User: The target is an HPt domain-containing protein from a Syntrophobacteraceae bacterium.

Target sequence: MERVEGDRELLRELLHLYFQEYPKLLAGISLAIDSRQADHVERLAHSLKSALLNLSAKPAADAAYHVERLGRDSKFQEAAASLTLLKKQLEVLHNAMVQHLKTSLP

Starting minibinder: SMSSMSRRERRELAREMVRMIKKAMRKAKKKKDDDDDDDDEADDVRAIIVSLLFSAIYILFSA

Modelled complex:
């Protein structure tokens, strides 16, 4: 017998953990911008960009790329504006993943 | 390639990644309980956690 309930529970747990953790990462980026920590902004945004590319989440990855580059260049006001867009794109991604889970359940 | 992995193999990999994620979350919590000198390291660990979460979700959704 196929264990479809096990996969659904695992996906639900992963989405729950993602929802707990991604806002904390965004808060870390926001604090680094406010503290003018160019290398820290670049490093965190780079990691997030790479992870988003693995999901083929291009709009979110593009927003993360802009935060990365603006942080590297010490353009912190522009980085904050790009971070706002990234936050919106991650909400869109979260909703899409939740919807995908609903359509993958029998 | 990933297409050669069975559904069971993908599920077991994702479970291993959940265990790694939870271990990293406990490590990040310990660093937060210290004074704020380690906030940058906690952020770095959290970036790893989010990356692992995306990878595990991708593995399960790409069935």
């Amino acid at each position: 017998m196929e264990r479809v309930e096990g996969d659904r529970e695992l996906l639900r747990e992963l989405l729950h953990l993602y929802f707990q953790e991604y806002p904390k990462l965004l808060a870390g980026i926001s604090l680094a911008i406010d503290s003018r920590q160019a290398d820290h902004v670049e490093r965190l945004a780079h990691s997030l960009k790479s992870a988003l590319l693995n999901l083929s989440a291009k709009p979110a990855a593009d927003a993360a790329y802009h935060v990365e580059r603006l942080g590297r260049d010490s353009k912190f006001q522009e980085a904050a504006a790009s971070l706002t867009l990234l936050k919106k794109q991650l909400e869109v991604l979260h909703n899409a993943m939740v919807q995908h889970l609903k359509t993958s359940l029998p | 390639s990933m297409s050669s992995m069975s559904r069971r193999e993908r599920r077991e990999l994702a479970r291993e990644m959940v265990r790694m994620i939870k271990k990293a979350m406990r490590k990040a919590k310990k660093k937060k309980d210290d004074d704020d000198d380690d906030d940058d390291e906690a952020d770095d660990v959290r970036a790893i956690i989010v990356s692992l979460l995306f990878s595990a979700i991708y593995i399960l959704f790409s069935a």

How does this design sit on the target?

Advisor: It uses two helices. The second lays V50, L53, F54, I57, L60 and F61 along a largely hydrophobic surface that includes target L11, L14, Y18, L25 and L55, while its acidic residues meet target H40 and R43. The first adds salt bridges to target D7 and E13. All structures here are computed, and each mutation's effect is inferred from predictions rather than measured.

User: What does the first step, M2Y with A42I, do?

Advisor: Neither M2, in a binder loop, nor A42, in the second helix, touches the target steadily. The pair ranks better and becomes the incumbent, the design that further mutations build on. The new residues make no steady contact either, so the gain has no clear explanation.

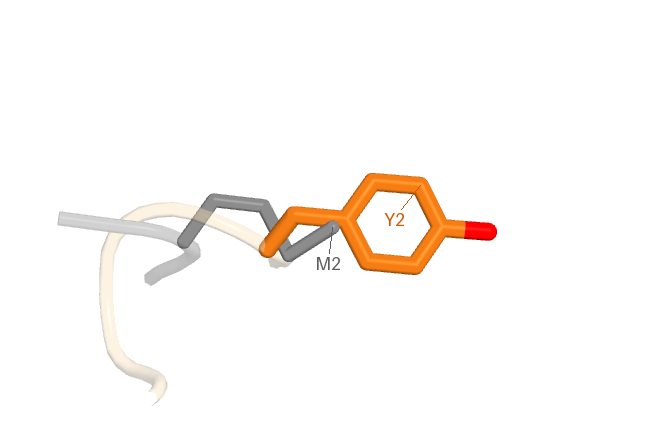
M2Y, with no target residue close enough to draw; close-ups show old side chains gray, new ones orange and target residues blue. The close-ups each come from a single predicted structure, whose polar contacts are dashed; some don't hold up in repeat predictions, and the text doesn't count them.

User: What about R7Y, S51W, L53I and L60F?

Advisor: R7 pairs with target D7, S51 grazes target A51, L53 covers target L14, L17 and Y18, and L60 meets target L10 and L11. Predicted affinity falls sharply, so the incumbent stays. W51 presses against target S50 and A51, I53 loses target L14, and F60 trades target L11 for D7, which binder Y7 also contacts. The added bulk may fit poorly, but no single cause is isolated.

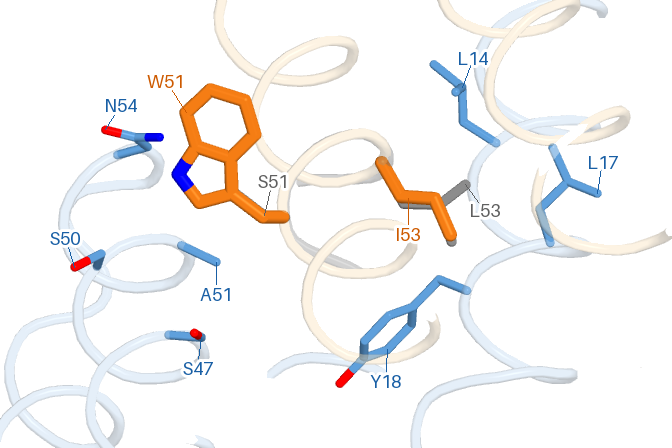
L53I and S51W near target L14, L17, Y18, S50 and A51.

User: And R15F, D39N, F54Y and F61N?

Advisor: R15 rests on target L10, and D39 has no steady partner. F54 sits among target Y18, A51, L52, L55 and L93, and F61 against target L11, M97 and H100. This version ranks worse and is dropped. Y54 hydrogen-bonds to target Y18, while N61 only brushes target L11 and H100. Burying a hydroxyl or losing hydrophobic packing could outweigh the new bond.

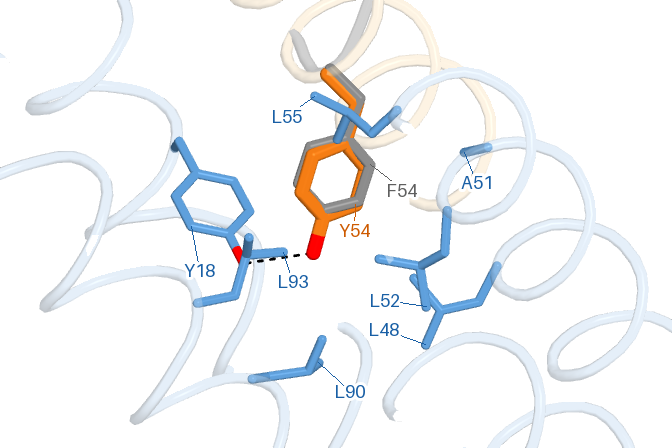
F54Y among target Y18, L48, A51, L52 and L55.

User: How do M25Q, Y58A and F61L fare?

Advisor: M25 lies on target L17 and E21, Y58 on target L55, and F61 on target L11, M97 and H100. The modelled interface improves, and all three carry forward. Q25 hydrogen-bonds to target E21, A58 still reaches target L55, and L61 makes only light contact. An amide plausibly suits the acidic neighbor better than methionine, though removing the rings may also help.

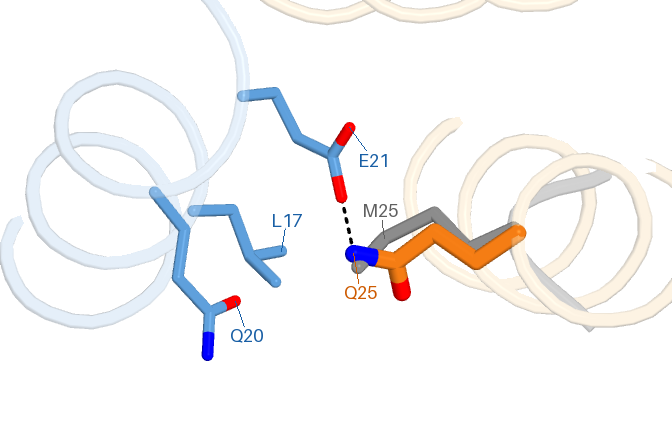
M25Q beside target L17, Q20 and E21.

User: What happens with I48S and A63N?

Advisor: Neither I48, in the second helix, nor A63, at the binder's tip, has a steady target partner. The ranking hardly moves, and neither mutation is kept. Their replacements also lack partners, which probably explains it.

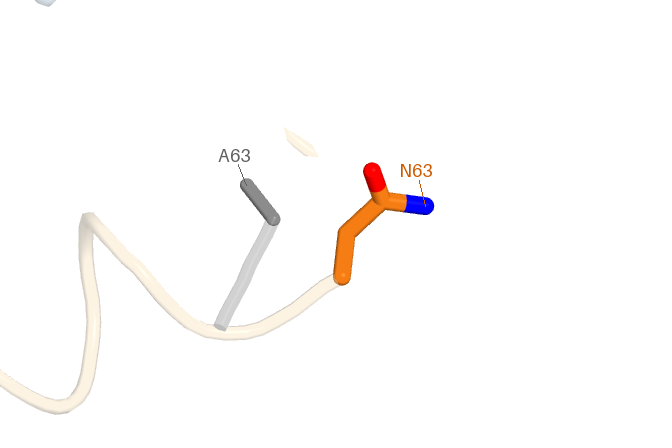
A63N, with no target residue near enough to show.

User: And R15K, D33A and F54L?

Advisor: R15 touches target L10, D33 has no steady contact, and F54 occupies the pocket of target Y18, L48, A51, L52 and L55. Predicted binding is about the same, leaving the incumbent in place. K15 keeps its contact, and L54 retains target Y18, A51 and L52, suggesting that the pocket does not require a ring.

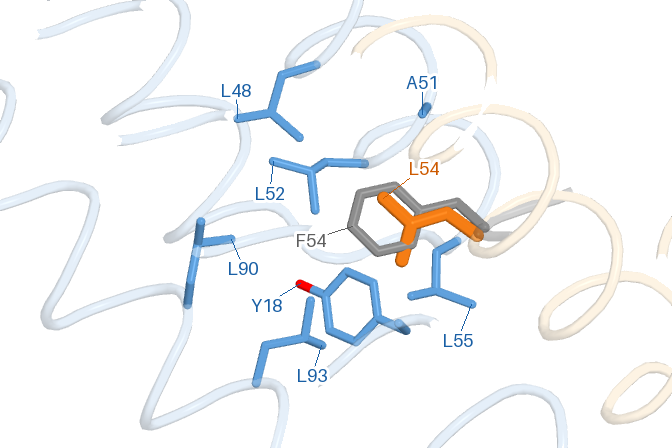
F54L among target Y18, L48, A51, L52 and L55.

User: What comes of D44Q, L53V and I57L?

Advisor: D44 forms a salt bridge with target R43. L53 spans target L14, L17, Y18 and E21, and I57 meets target L11, L14, L55 and M97. The design ranks level with the incumbent, which stays. Q44 loses the bridge, V53 keeps only target Y18, and L57 keeps target L14 and M97. New packing by the binder's first helix may compensate.

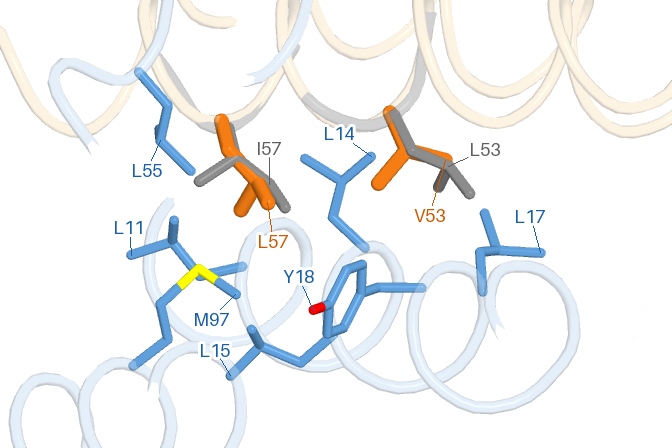
I57L and L53V near target L14, Y18 and M97.

User: How about V18L, D40E, D43G and F54L?

Advisor: V18 touches target L14, D40 and D43 both hydrogen-bond to target H40, and F54 fills the pocket by target Y18. The combination is predicted to bind better and becomes the incumbent. E40 keeps target H40 and adds a salt bridge to target R43, while G43 makes only faint contact. L18 and L54 occupy their predecessors' sites, and binder D39 gains target L31. Glutamate's longer reach may help, but the credit cannot be divided.

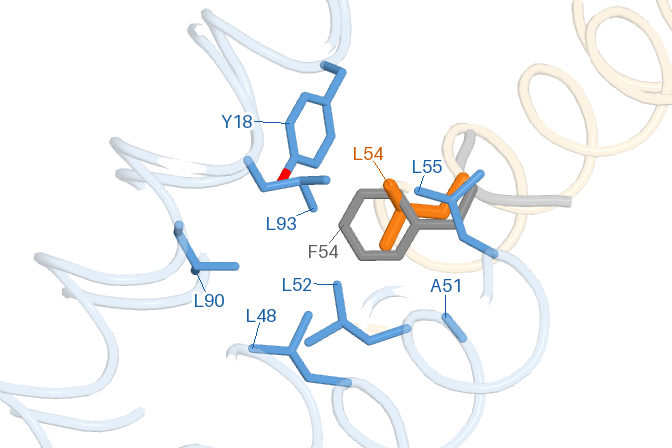
F54L with target Y18, A51, L52 and L93 around it.

User: What do L18I, G43D, I59A and L60P do?

Advisor: L18 rests on target L14, G43 skims target L25, H40 and L44, I59 has no steady partner, and L60 covers target L10 and L11. The modelled interface deteriorates badly, and the set is discarded. I18 and D43 both pack against the target, but P60 loses target L10, and binder E40 and D44 lose hydrogen bonds to target H40. Proline, lacking a backbone NH, may disturb the helix end.

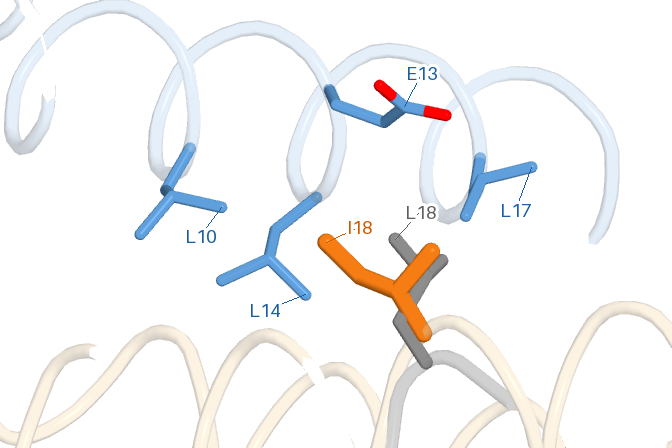
L18I beside target L10, E13, L14 and L17.

User: And R7N, R15K, K22Y and S51G?

Advisor: R7 touches target D7, R15 meets target L10, K22 pairs with target E13, and S51 grazes target S47 and A51. Predicted affinity holds roughly steady, so nothing carries forward. Y22 hydrogen-bonds to target E13 and leans on target L17, perhaps making up for the salt bridge. K15 keeps its partner, while N7 and G51 scarcely reach the target.

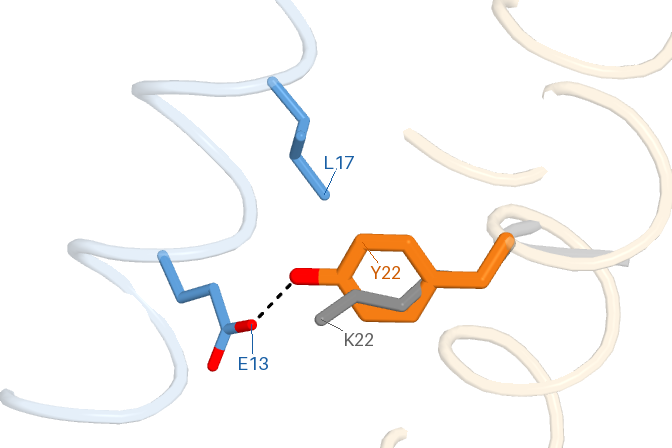
K22Y beside target E13 and L17.

User: What about R15K, V50L, A56Y and I57P?

Advisor: R15 meets target L10, and V50 nestles among target Y18, E21, Y22 and L25. A56 faces target L14, and I57 contacts target L11, L14 and L15. This step ranks far worse and is rejected. The binder cannot be placed reliably, so its new contacts are unknown. A proline within the main binding helix is a likely cause, though crowding at 50 or 56 is possible.

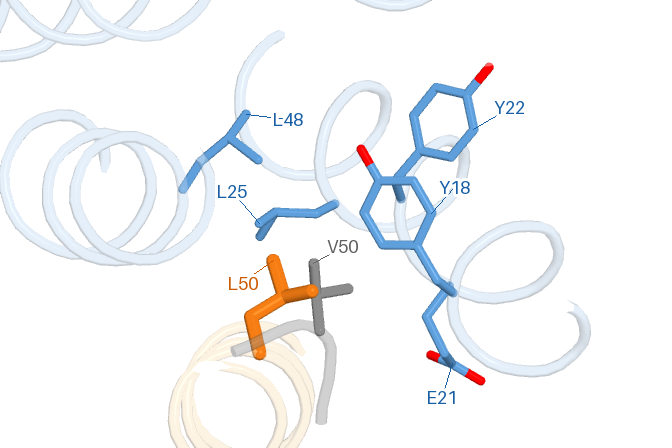
V50L with target Y18, E21, Y22 and L25.

User: How do D39Q, A56G and L60S compare?

Advisor: D39 lies against target L31, A56 against target L14, and L60 against target L10 and L11. The variant is predicted to bind worse, so the incumbent remains. Q39 keeps its contact, but G56 hardly reaches target L14, and S60 loses target L10. The smaller residues probably bury less surface and support the helix less well.

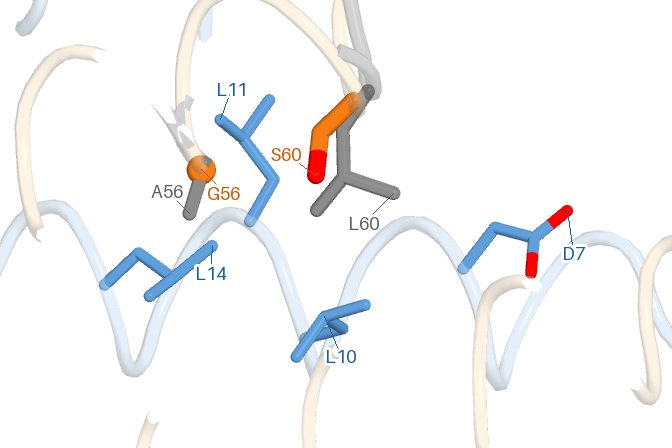
L60S and A56G near target L10, L11 and L14.

User: And D34A, E41A, S55N and L60R?

Advisor: Of these binder residues, only L60 has steady partners, target L10 and L11. The ranking is essentially unchanged, as is the incumbent. N55 hydrogen-bonds to target N54. R60 keeps target L11 and bonds to the backbone of target D7, so arginine's long chain may partly stand in for leucine.

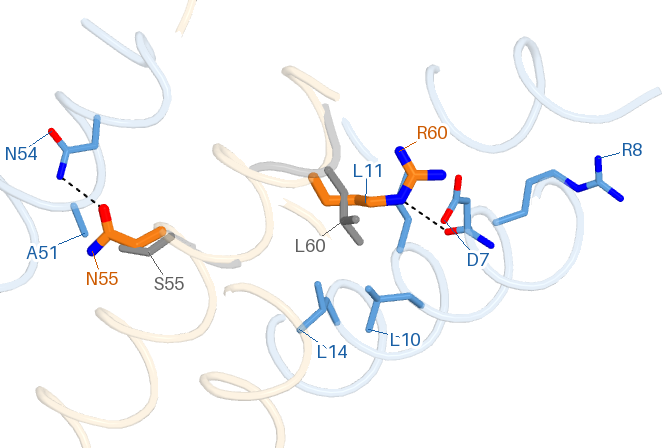
L60R and S55N near target D7, L10, L11 and N54.

User: What follows from R7W, L18R, D44E and L54Y?

Advisor: R7 touches target D7, L18 meets target L14, D44 bonds to target H40 and R43, and L54 sits by target Y18, A51 and L52. Predicted affinity falls, and none is kept. W7 shifts to target R3, R18 pairs with target E13, and E44 loses target H40. Y54 again hydrogen-bonds to target Y18, while binder V50 loses target Y18 and Y22. Tyrosine may suit this pocket poorly, although other mutations accompany it both times.

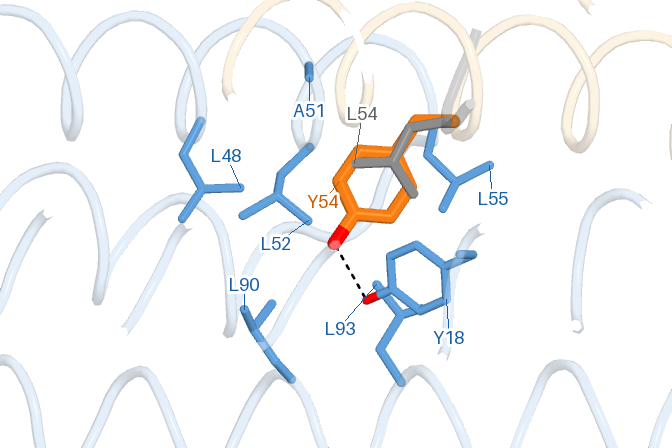
L54Y among target Y18, A51, L52, L55 and L93.

User: What about R46F with A56G?

Advisor: R46 lies against target K24, close to its like charge, and A56 touches target L14. The pair ranks about the same and is not adopted. F46 contacts target K24 and L25, while G56 loosens its contact. Unless these effects cancel, glycine is tolerated here, which points toward L60S in the earlier step containing A56G.

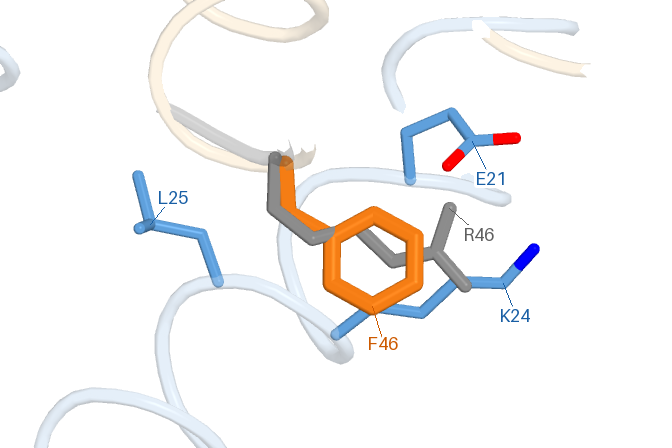
R46F beside target E21, K24 and L25.

User: And Q25W, D39Y and L53Y?

Advisor: Q25 hydrogen-bonds to target E21, D39 touches target L31, and L53 spans target L14, L17, Y18 and E21. The modelled interface deteriorates, so the incumbent stands. W25 touches target E21 without the bond, Y39 has no steady partner, and Y53 keeps only target L17 and Y18. Any of these losses could contribute.

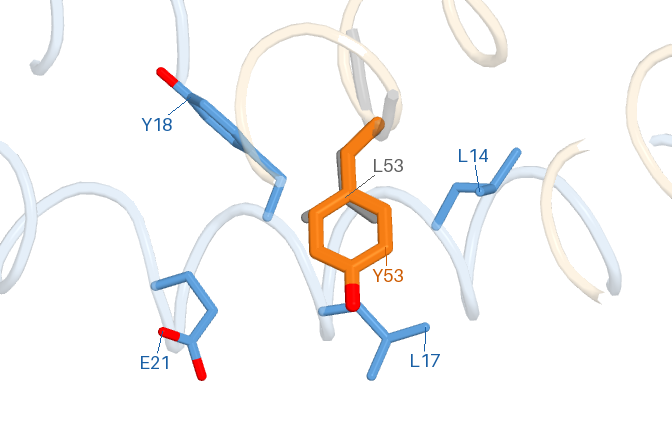
L53Y against target L14, L17, Y18 and E21.

User: How do A14L, R46E, A56K and L61F fare?

Advisor: A14 grazes target L10, R46 meets target K24, A56 faces target L14, and L61 rests on target H100. Predicted binding is much worse, and the mutations are dropped. L14 and F61 on the binder gain contacts, but E46 lies near the like charge of target E21, and K56 only brushes target L14. Binder R11 also loses its bridge to target D7. Poorly placed charges may outweigh the extra packing.

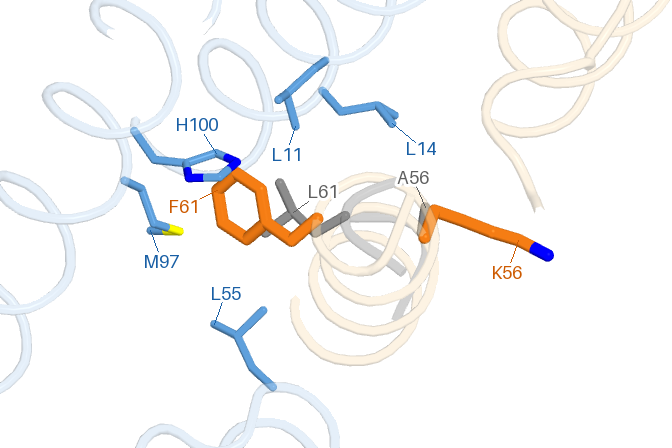
L61F and A56K near target L11, L14, M97 and H100.

User: What do D39Q and R46L do?

Advisor: D39 touches target L31, and R46 touches target K24. Predicted affinity shows no clear change, so the incumbent is retained. Q39 skims target L31, and L46 lies on target K24 and L25. As with phenylalanine, removing this positive charge seems to bring little benefit.

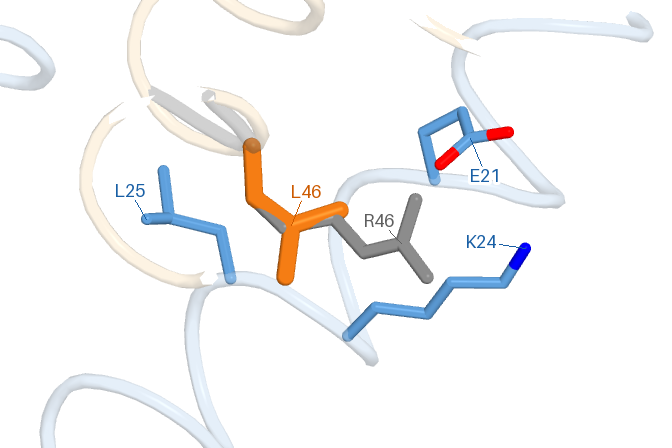
R46L beside target E21, K24 and L25.

User: Which design is best overall?

Advisor: It is the incumbent carrying M2Y, V18L, M25Q, D40E, A42I, D43G, F54L, Y58A and F61L. It ranks far better than the start, and its interface is predicted with confidence.

Final sequence: SYSSMSRRERRELAREMLRMIKKAQRKAKKKKDDDDDDDEEIGDVRAIIVSLLLSAIAILLSA

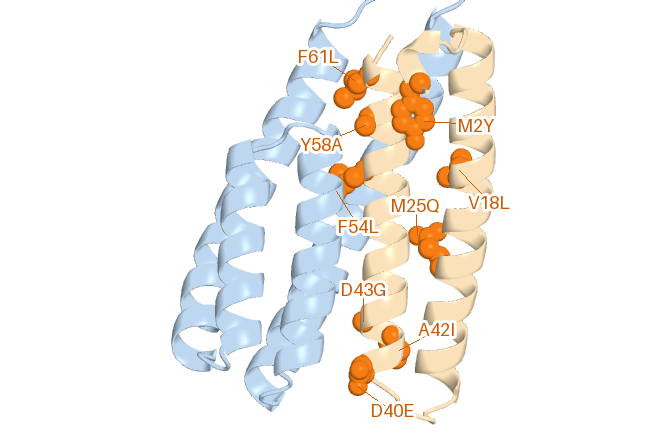
The final complex, with the target pale blue, the binder pale orange and side chains that differ from the start as orange spheres.

User: What does this target want from a binder?

Advisor: The predictions favor an unbroken helix with medium-sized hydrophobic side chains. Binder V50, L53 and L54 surround target Y18, while binder L18, A56, I57 and L60 cover the patch around target L10, L11 and L14. Position 54 accepts leucine or phenylalanine, 58 and 61 need no ring, and 60 appears to tolerate arginine.

Around that core, they favor complementary polar groups: binder R11 and K22 opposite target D7 and E13, Q25 opposite target E21, and E40 and D44 opposite target H40 and R43.

They disfavor designs with proline in the second helix, large residues at binder 51 or 56, tyrosine at 53 or 54, serine at 60, or an acid at 46 beside target E21. Each of these warnings comes from combined mutations, so the individual effects remain inferences.